A phenylalanine, sitting in a loop just ahead of a helix, marked the site that this antibody Fv covered on its target, an archaeal asymmetrical bis(5'-nucleosyl)-tetraphosphatase. The structures were modeled, and every verdict on binding was a prediction drawn from them, not a measurement.

Target: MPQEHSVGIILFNKDQYLLLRYVSGHWGYVKGNVEGNETPEETARRELKEETGITTVFFVKGFLESEGYFYKKEGNTVHKQVEYFLGETQETQVTLSKEHKDFAWLSYQEAINRLSFAAGKELLQKAEKFKKYQ

Starting Fv: VH: QVQLVQSGAEVKKPGASVKVSCKASGYTSTNDAFHWVRQAPGQGLEWMGYIYISSGETSYHQNFKDRVTMTRDTSISTAYMELSRLRSDDTAVYYCARSLEAFQVPGLFVIWGQGTTVTVSS VL: DIVMSQSPSSLSASVGDRVTITCKSSQSIYDKDYKNDFLAWYQQKPGKSPKLLIYWADSRESGVPDRFSGSGSGTDFTLTISSLQPEDFATYYCQQYYYDPTFGQGTKLEIK

Folding the sequences together gives this model.
Amino acid sequence: MPQEHSVGIILFNKDQYLLLRYVSGHWGYVKGNVEGNETPEETARRELKEETGITTVFFVKGFLESEGYFYKKEGNTVHKQVEYFLGETQETQVTLSKEHKDFAWLSYQEAINRLSFAAGKELLQKAEKFKKYQ
Amino acid sequence: QVQLVQSGAEVKKPGASVKVSCKASGYTSTNDAFHWVRQAPGQGLEWMGYIYISSGETSYHQNFKDRVTMTRDTSISTAYMELSRLRSDDTAVYYCARSLEAFQVPGLFVIWGQGTTVTVSS
Amino acid sequence: DIVMSQSPSSLSASVGDRVTITCKSSQSIYDKDYKNDFLAWYQQKPGKSPKLLIYWADSRESGVPDRFSGSGSGTDFTLTISSLQPEDFATYYCQQYYYDPTFGQGTKLEIK
């Protein structure tokens, strides 16, 4: 079964999480495809810079969570997987790429309510719990 | 299996308002958008906007944003579309539509309601 | 809005014919992260709601016969019915869902 692999970041500053609004209207996290021979951390840093302009992030060790889904393309079932880091930044200025039309820094409860899909909410629940026990 | 069941046909006079309901039944996700699409007689499909049922967040197409209001009642898994200041050219079938949660693409319409005919005439 | 232009507006064909409908978007609807074009095709019979046929430009929805196929990328897309059946006469719409949804004007397929 073909695999497609992306990397994302659940990014926080203090008690607020960064969410991005995609041009399709849904709210989610920074994410993107692995390019070339990048490590997942290299992908995460590159996508963060490209999508938000943020260049400084500290990854929380031990957090790596994923979500995935299946679809059919040209008669094949494809599994799309996105692996997420949990990252802290002190940079809160955001310069959006053309793929996004809005952003917000939100408390945990605000972000849970804003996220468009259950999988994204589940990821944030895991991140909040993990962050609390650092 | 999810089904979208819409309220019945309406006949209105110009200047009135209409409120169409769309209830999700069966296995459902409360974390997805309900989109509204209309079709005038003999015409194509026209997207009107959406509401995310969990957050209540809306986005309206510019052609409708001064006349449409979309709301929801999460306790009964129902979305509403209200169109005010009706004109004869608002005569159309109004559909609600949504994606499945597993696709994570809000504008792909996998599930459609049966449609609600709204007739606006003097 | 992203304009979706379908061609032809109407078409007459016989059972067994191969039918091709094209759709052009006013700008790219490809996303590098999804590695997919955000294009759908719908079939609508008179008095019925639209029915999803194809998504991601070339992926058939569950229950859609093999004679339906989609192709294309970027801005240029095609729906093909390889051997037309009596139940296939309907109106066909393309739709992009990368941005706020927009539909093509439709292609009415009639049987000769």

Numbering is sequential along each chain. At the start, VH lay against that phenylalanine, target F117, and reached target R21 and W27. VL met target V23 and S24, the loop at K31–N33 and the strand at Y69–K73.

## Design 1: VL 34 and 58

Relative to the starting baseline, VL Y34->V/D58->Q made the Fv a poorer predicted binder. VL Y34 had grazed a group of aromatic and basic target residues, and VL D58 had sat near the like charge of target E74. The variant could not be placed reliably, so the contacts explained little and neither change could be singled out. Both were dropped.

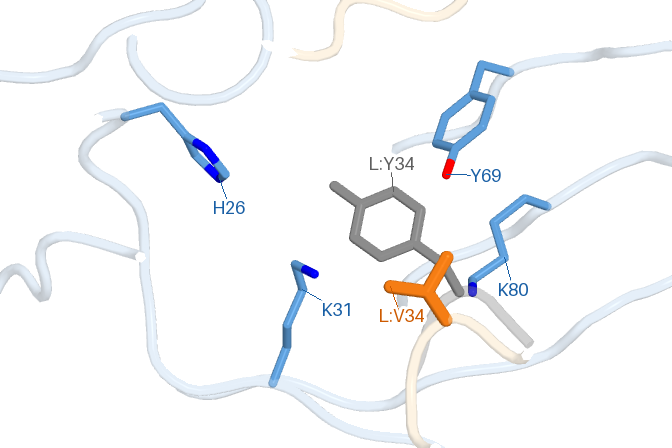
VL Y34->V is laid onto the earlier pose, with the old side chain gray, the new one orange, and target H26, K31, Y69 and K80 blue. Here and below, any dashes link polar atoms that lie close in one sampled model; the text counts only contacts that most of the models share.

## Design 2: VL 55

Under VL Y55->F, the modeled interface became neither stronger nor weaker. This framework tyrosine had only brushed target K72, and phenylalanine made no lasting contact, although VL S59 now rested on that lysine. The hydroxyl seemed to matter little, and the baseline kept its tyrosine.

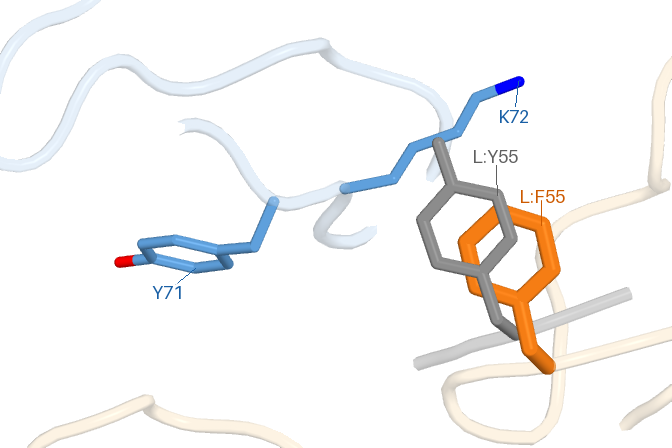
VL Y55->F is shown with target Y71 and K72.

## Design 3: VL 34

Following VL Y34->H, the Fv was predicted to bind more tightly. Where tyrosine had made glancing contacts, histidine settled against target Y69 and Y71, suggesting that the smaller ring fitted this aromatic patch better. VH A102 also gained a main-chain hydrogen bond with target F70. VL D58 no longer lay near target E74, though VL S59 lost its bond to the target K72 backbone. This became the baseline.

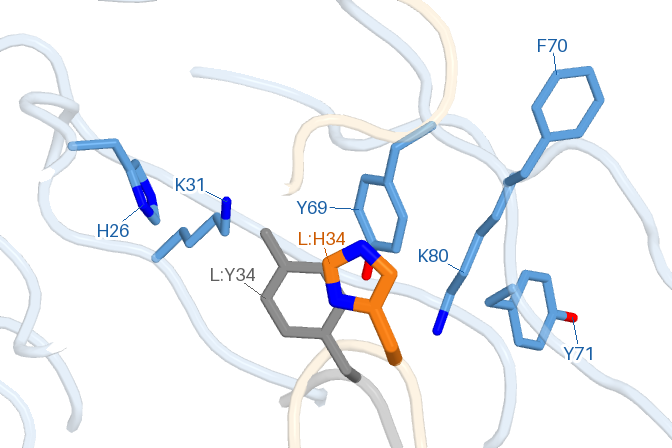
VL Y34->H is shown among target H26, K31, Y69, F70, Y71 and K80.

## Design 4: VH 57

VH E57->W gave a large loss in predicted affinity. The CDR-H2 glutamate had formed a salt bridge with target R21 and a hydrogen bond to target W27. No dependable pose emerged for the variant, but a bulky, neutral indole presumably could not stand in for that carboxylate. Glutamate stayed.

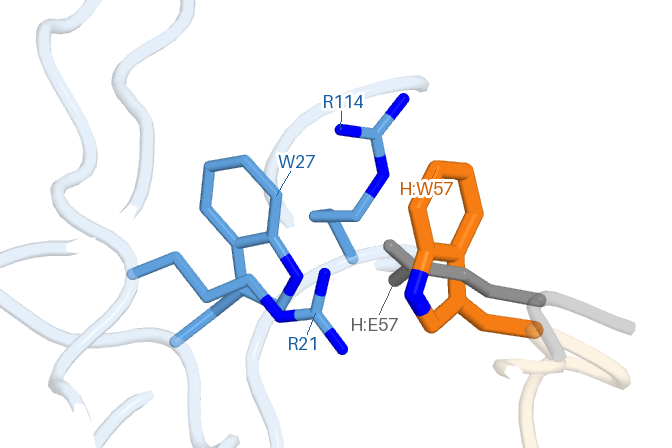
VH E57->W is shown with target R21, W27 and R114.

## Design 5: VL 58 and 98

With VL D58->E/Y98->L, computed binding came out far weaker than for the baseline. VL D58 had no persistent contact, whereas Y98 in CDR-L3 lay on target V23 and paired its backbone with target S24. That made the lost ring the likelier cause, but the changes were not separated and the variant's pose was uncertain. Neither was kept.

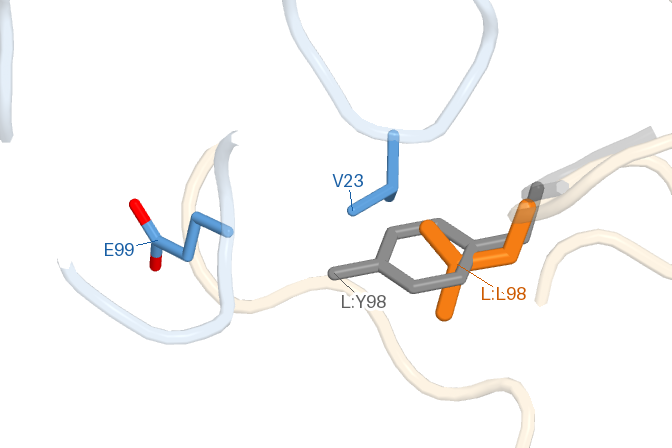
VL Y98->L is shown with target V23 and E99.

## Design 6: VH 101

Against the baseline, VH E101->M made a much poorer predicted binder. This CDR-H3 glutamate had rested on target F117 and A118 and hydrogen-bonded to the backbone of A118 and A119. Carboxylates suit the exposed amides at the start of a helix, a role methionine probably could not fill, though no trustworthy pose confirmed this. The baseline stood.

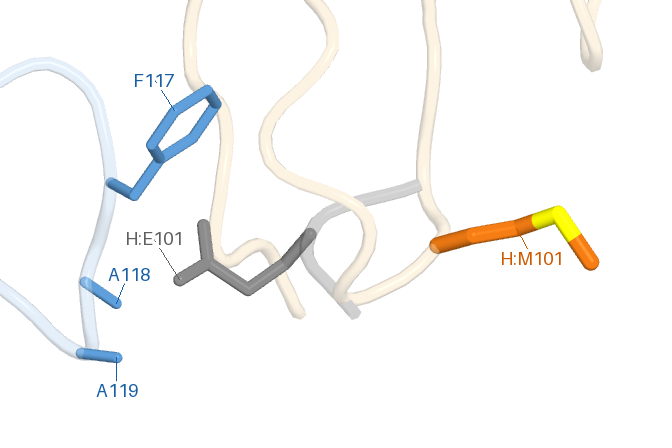
VH E101->M is laid onto the earlier pose beside target F117, A118 and A119.

## Design 7: VH 54

Under VH S54->R, the predicted interface stayed about as strong. The CDR-H2 serine had skimmed target K121, and arginine found no stable partner. It may simply have pointed into solvent, and it was not carried forward.

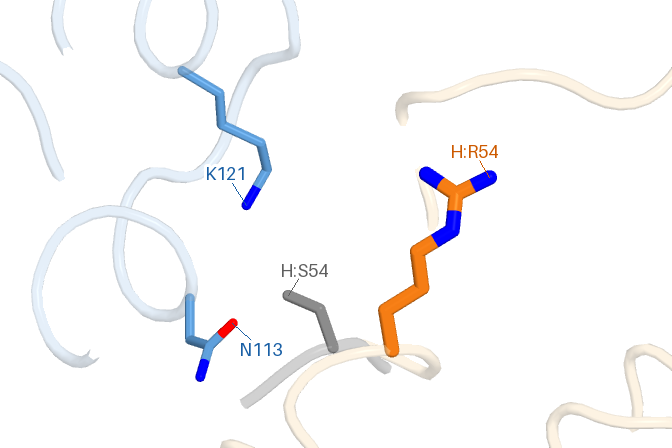
VH S54->R is shown with target N113 and K121.

## Design 8: VH 102 and 107

Following VH A102->K/G107->N, the Fv was expected to bind more tightly. In CDR-H3, N107 hydrogen-bonded to the target S24 backbone, where glycine had held nothing, while K102 gave up alanine's main-chain bond with target F70. Elsewhere, VL H34 and N36 gained bonds to target Y69 and K73 respectively, and VH Q104 left target F117. The new asparagine looked the more useful change, but it was never tested alone. Both entered the baseline.

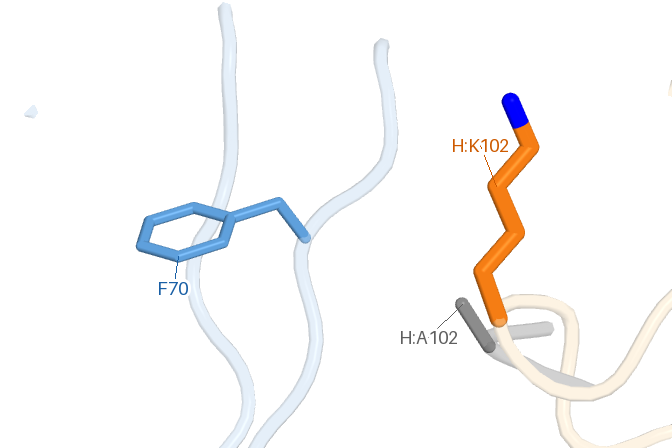
VH A102->K is shown beside target F70.

## Design 9: VL 32 and 33

VL K32->R/D33->H brought a gain in predicted affinity. The CDR-L1 lysine had formed a salt bridge with target E99; arginine reached target E47 and E51 as well, and bonded to the target K31 backbone. Histidine gave up aspartate's salt bridge with target K31 but still lay against it, and hydrogen-bonded to target E99. A broad guanidinium and the removal of an acid plausibly suited this glutamate cluster, and the changes went forward together.

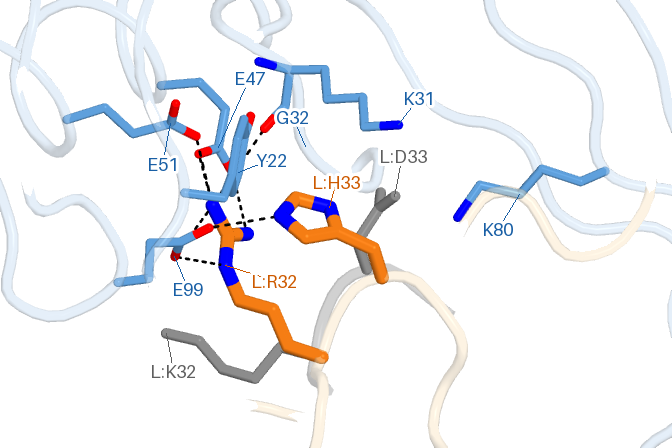
VL K32->R/D33->H is shown with target Y22, K31, G32, E47, E51, K80 and E99.

## Design 10: VH 101 and VL 36

With VH E101->D/VL N36->R, modeled binding came out weaker than for the baseline. The shorter aspartate lost the bond to the target A118 backbone and hardly reached that surface. Arginine lay along target Y71 and K73, but replaced asparagine's hydrogen bond to K73 with a neighboring like charge. Either could have been responsible, and both were dropped.

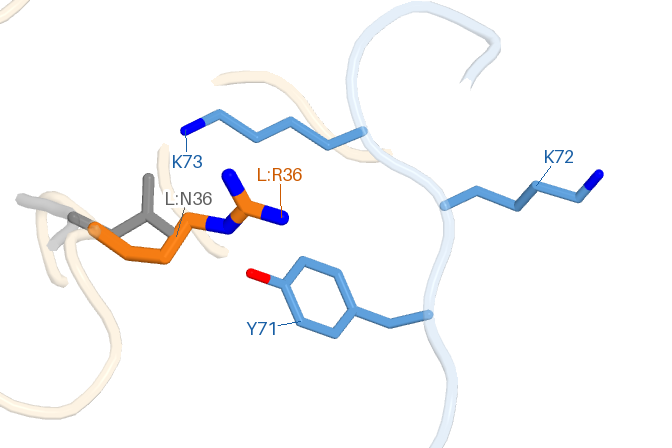
VL N36->R is shown with target Y71, K72 and K73.

## Design 11: VH 102

Relative to the baseline, VH K102->D made a better predicted binder. Lysine had held no consistent contact, while aspartate restored the main-chain bond with target F70. Along CDR-H3, F103 now met target F70, Q104 bonded to target E67, and P106 shifted from target S24 to F117. Alanine had made the same backbone bond, so the benefit probably lay in how the loop sat more than in a specific charge pair. This became the baseline.

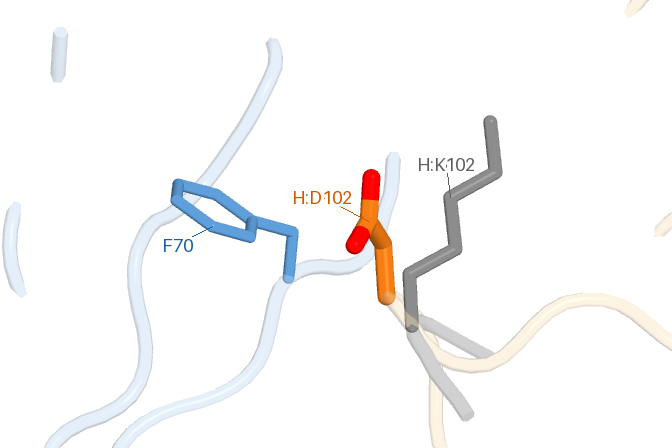
VH K102->D is shown beside target F70.

## Design 12: VL 36

Under VL N36->V, the computed interface became weaker. Asparagine, by now hydrogen-bonded to the target K72 backbone, gave way to a valine that merely leaned on K72. Neighboring VL K35 also lost its packing on target E4 and its backbone bond to target K73. A branched, nonpolar side chain apparently served this polar edge poorly, and asparagine stayed.

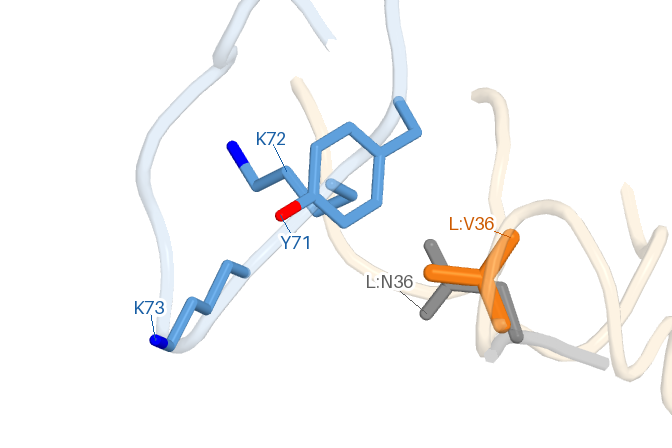
VL N36->V is shown with target Y71, K72 and K73.

## Design 13: VL 36 again

Following VL N36->Y, the Fv was predicted to bind far less tightly. Locally the tyrosine looked comfortable, trading the target K72 backbone bond for bonds to target E4 and Y71 and packing on Y71 and K73. But VH D102 and F103 let go of target F70, and VH Q104 of target E67. The large ring may have won its contacts by unseating CDR-H3. It was not kept.

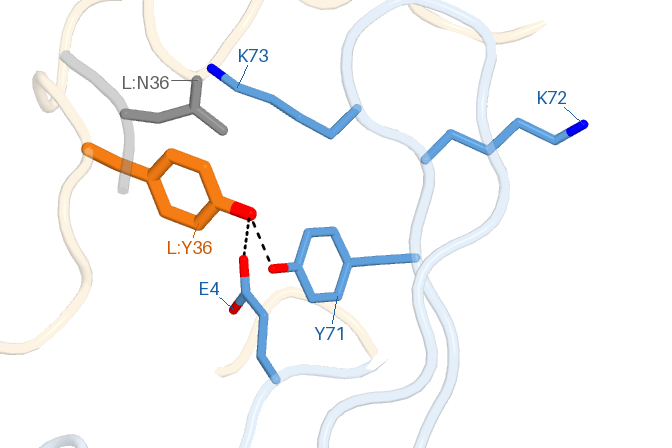
VL N36->Y is shown with target E4, Y71, K72 and K73.

## Design 14: VL 36 and 99

VL N36->E/Y99->W led to a loss in predicted affinity. Glutamate exchanged the target K72 backbone bond for a salt bridge with target K73, and tryptophan covered target V23 as tyrosine had. Meanwhile VL K35 lost its salt bridge with target E4, and VH Q104 its bond to target E67. Those losses may have outweighed the new ion pair, whichever change caused them. The baseline was retained.

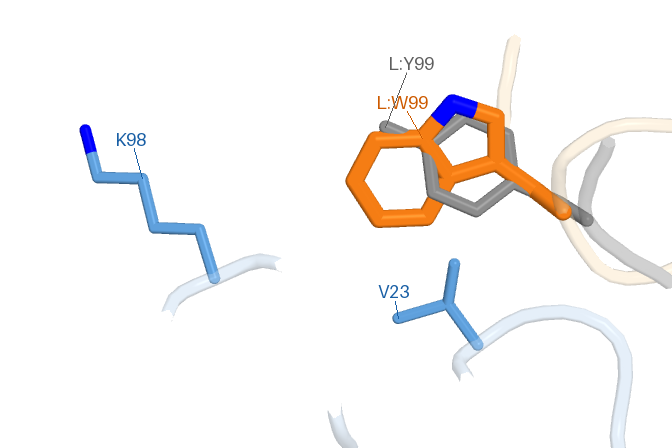
VL Y99->W is shown with target V23 and K98.

## Design 15: VH 30 and 55

With VH T30->S/S55->T, predicted binding came out far weaker than for the baseline. Removing a methyl at VH 30 loosened the packing on target A118, while threonine at VH 55, much like serine, only grazed target N113 and now R114. These small differences did not explain so large a drop. Neither change was kept.

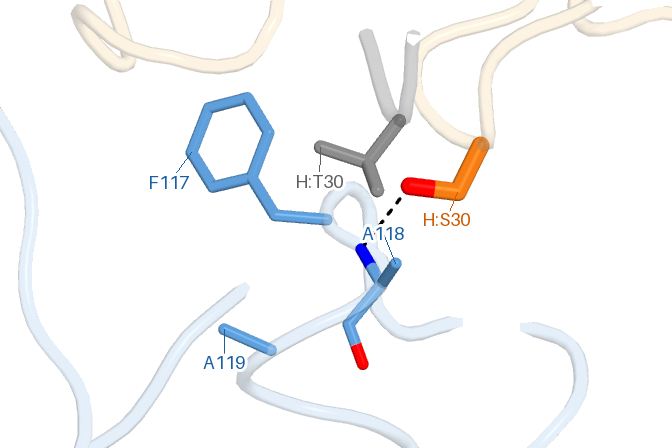
VH T30->S is shown with target F117, A118 and A119.

## Design 16: VL 33

Compared with the baseline, VL H33->L made a poorer predicted binder. Leucine packed more widely, on target K31, G32 and K80, but its backbone bonded to target N33 in place of Y69. VL R32 came near the like charge of target R46, and CDR-H3 lost its contacts with target F70 and E67. This suggested a shift across the interface, and histidine stayed.

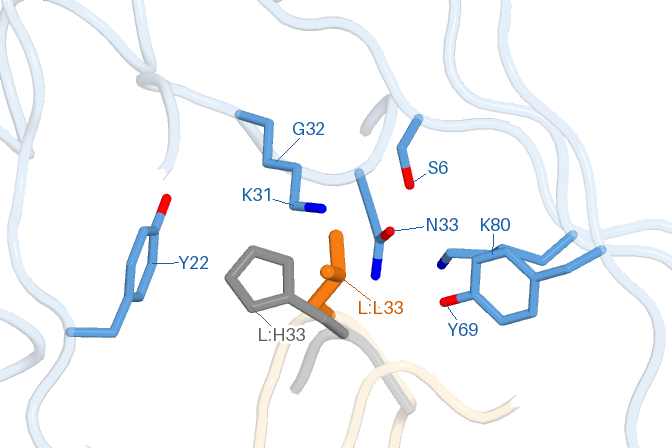
VL H33->L is shown among target S6, Y22, K31, G32, N33, Y69 and K80.

## The resulting Fv

Design 11 was the best overall, predicted to bind far better than the start. It carried VH A102->D/G107->N and VL K32->R/D33->H/Y34->H.

Final Fv: VH: QVQLVQSGAEVKKPGASVKVSCKASGYTSTNDAFHWVRQAPGQGLEWMGYIYISSGETSYHQNFKDRVTMTRDTSISTAYMELSRLRSDDTAVYYCARSLEDFQVPNLFVIWGQGTTVTVSS VL: DIVMSQSPSSLSASVGDRVTITCKSSQSIYDRHHKNDFLAWYQQKPGKSPKLLIYWADSRESGVPDRFSGSGSGTDFTLTISSLQPEDFATYYCQQYYYDPTFGQGTKLEIK

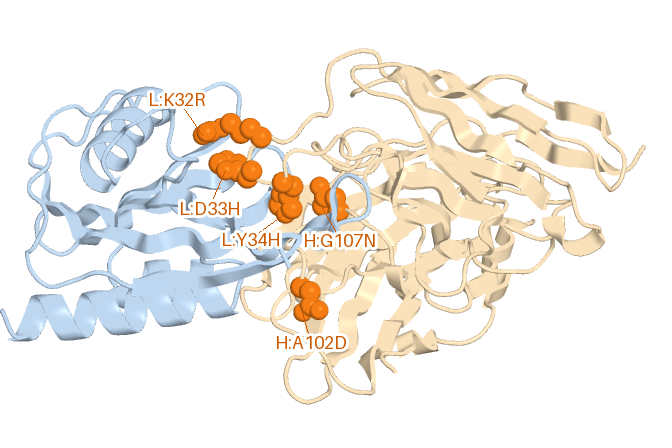
The whole final complex is shown with the target pale blue, the Fv pale orange and the side chains that differ from the start as orange spheres.

In CDR-L1, the predictions favored arginine at VL 32 facing target E47, E51 and E99, together with histidine at VL 33. They preferred a small aromatic ring at VL 34 against target Y69 and Y71, and a compact, neutral asparagine at VL 36, beside the salt bridge from VL K35 to target E4. Tyrosines at VL 98 and 99 remained over target V23, though each was changed only as part of a pair.

In VH, they favored glutamate at 57 for target R21 and W27. Glutamate was also preferred at 101, although its contacts near target A118 were not evident in the final model. The rest of CDR-H3 did best with aspartate at 102, its backbone paired with target F70, and asparagine at 107 reaching target S24.

The predictions argued against hydrophobic replacements at VH 57 and 101 or VL 33 and 36, and against extra local contacts in CDR-L1 when they came with a loss of CDR-H3's hold on target E67 and F70.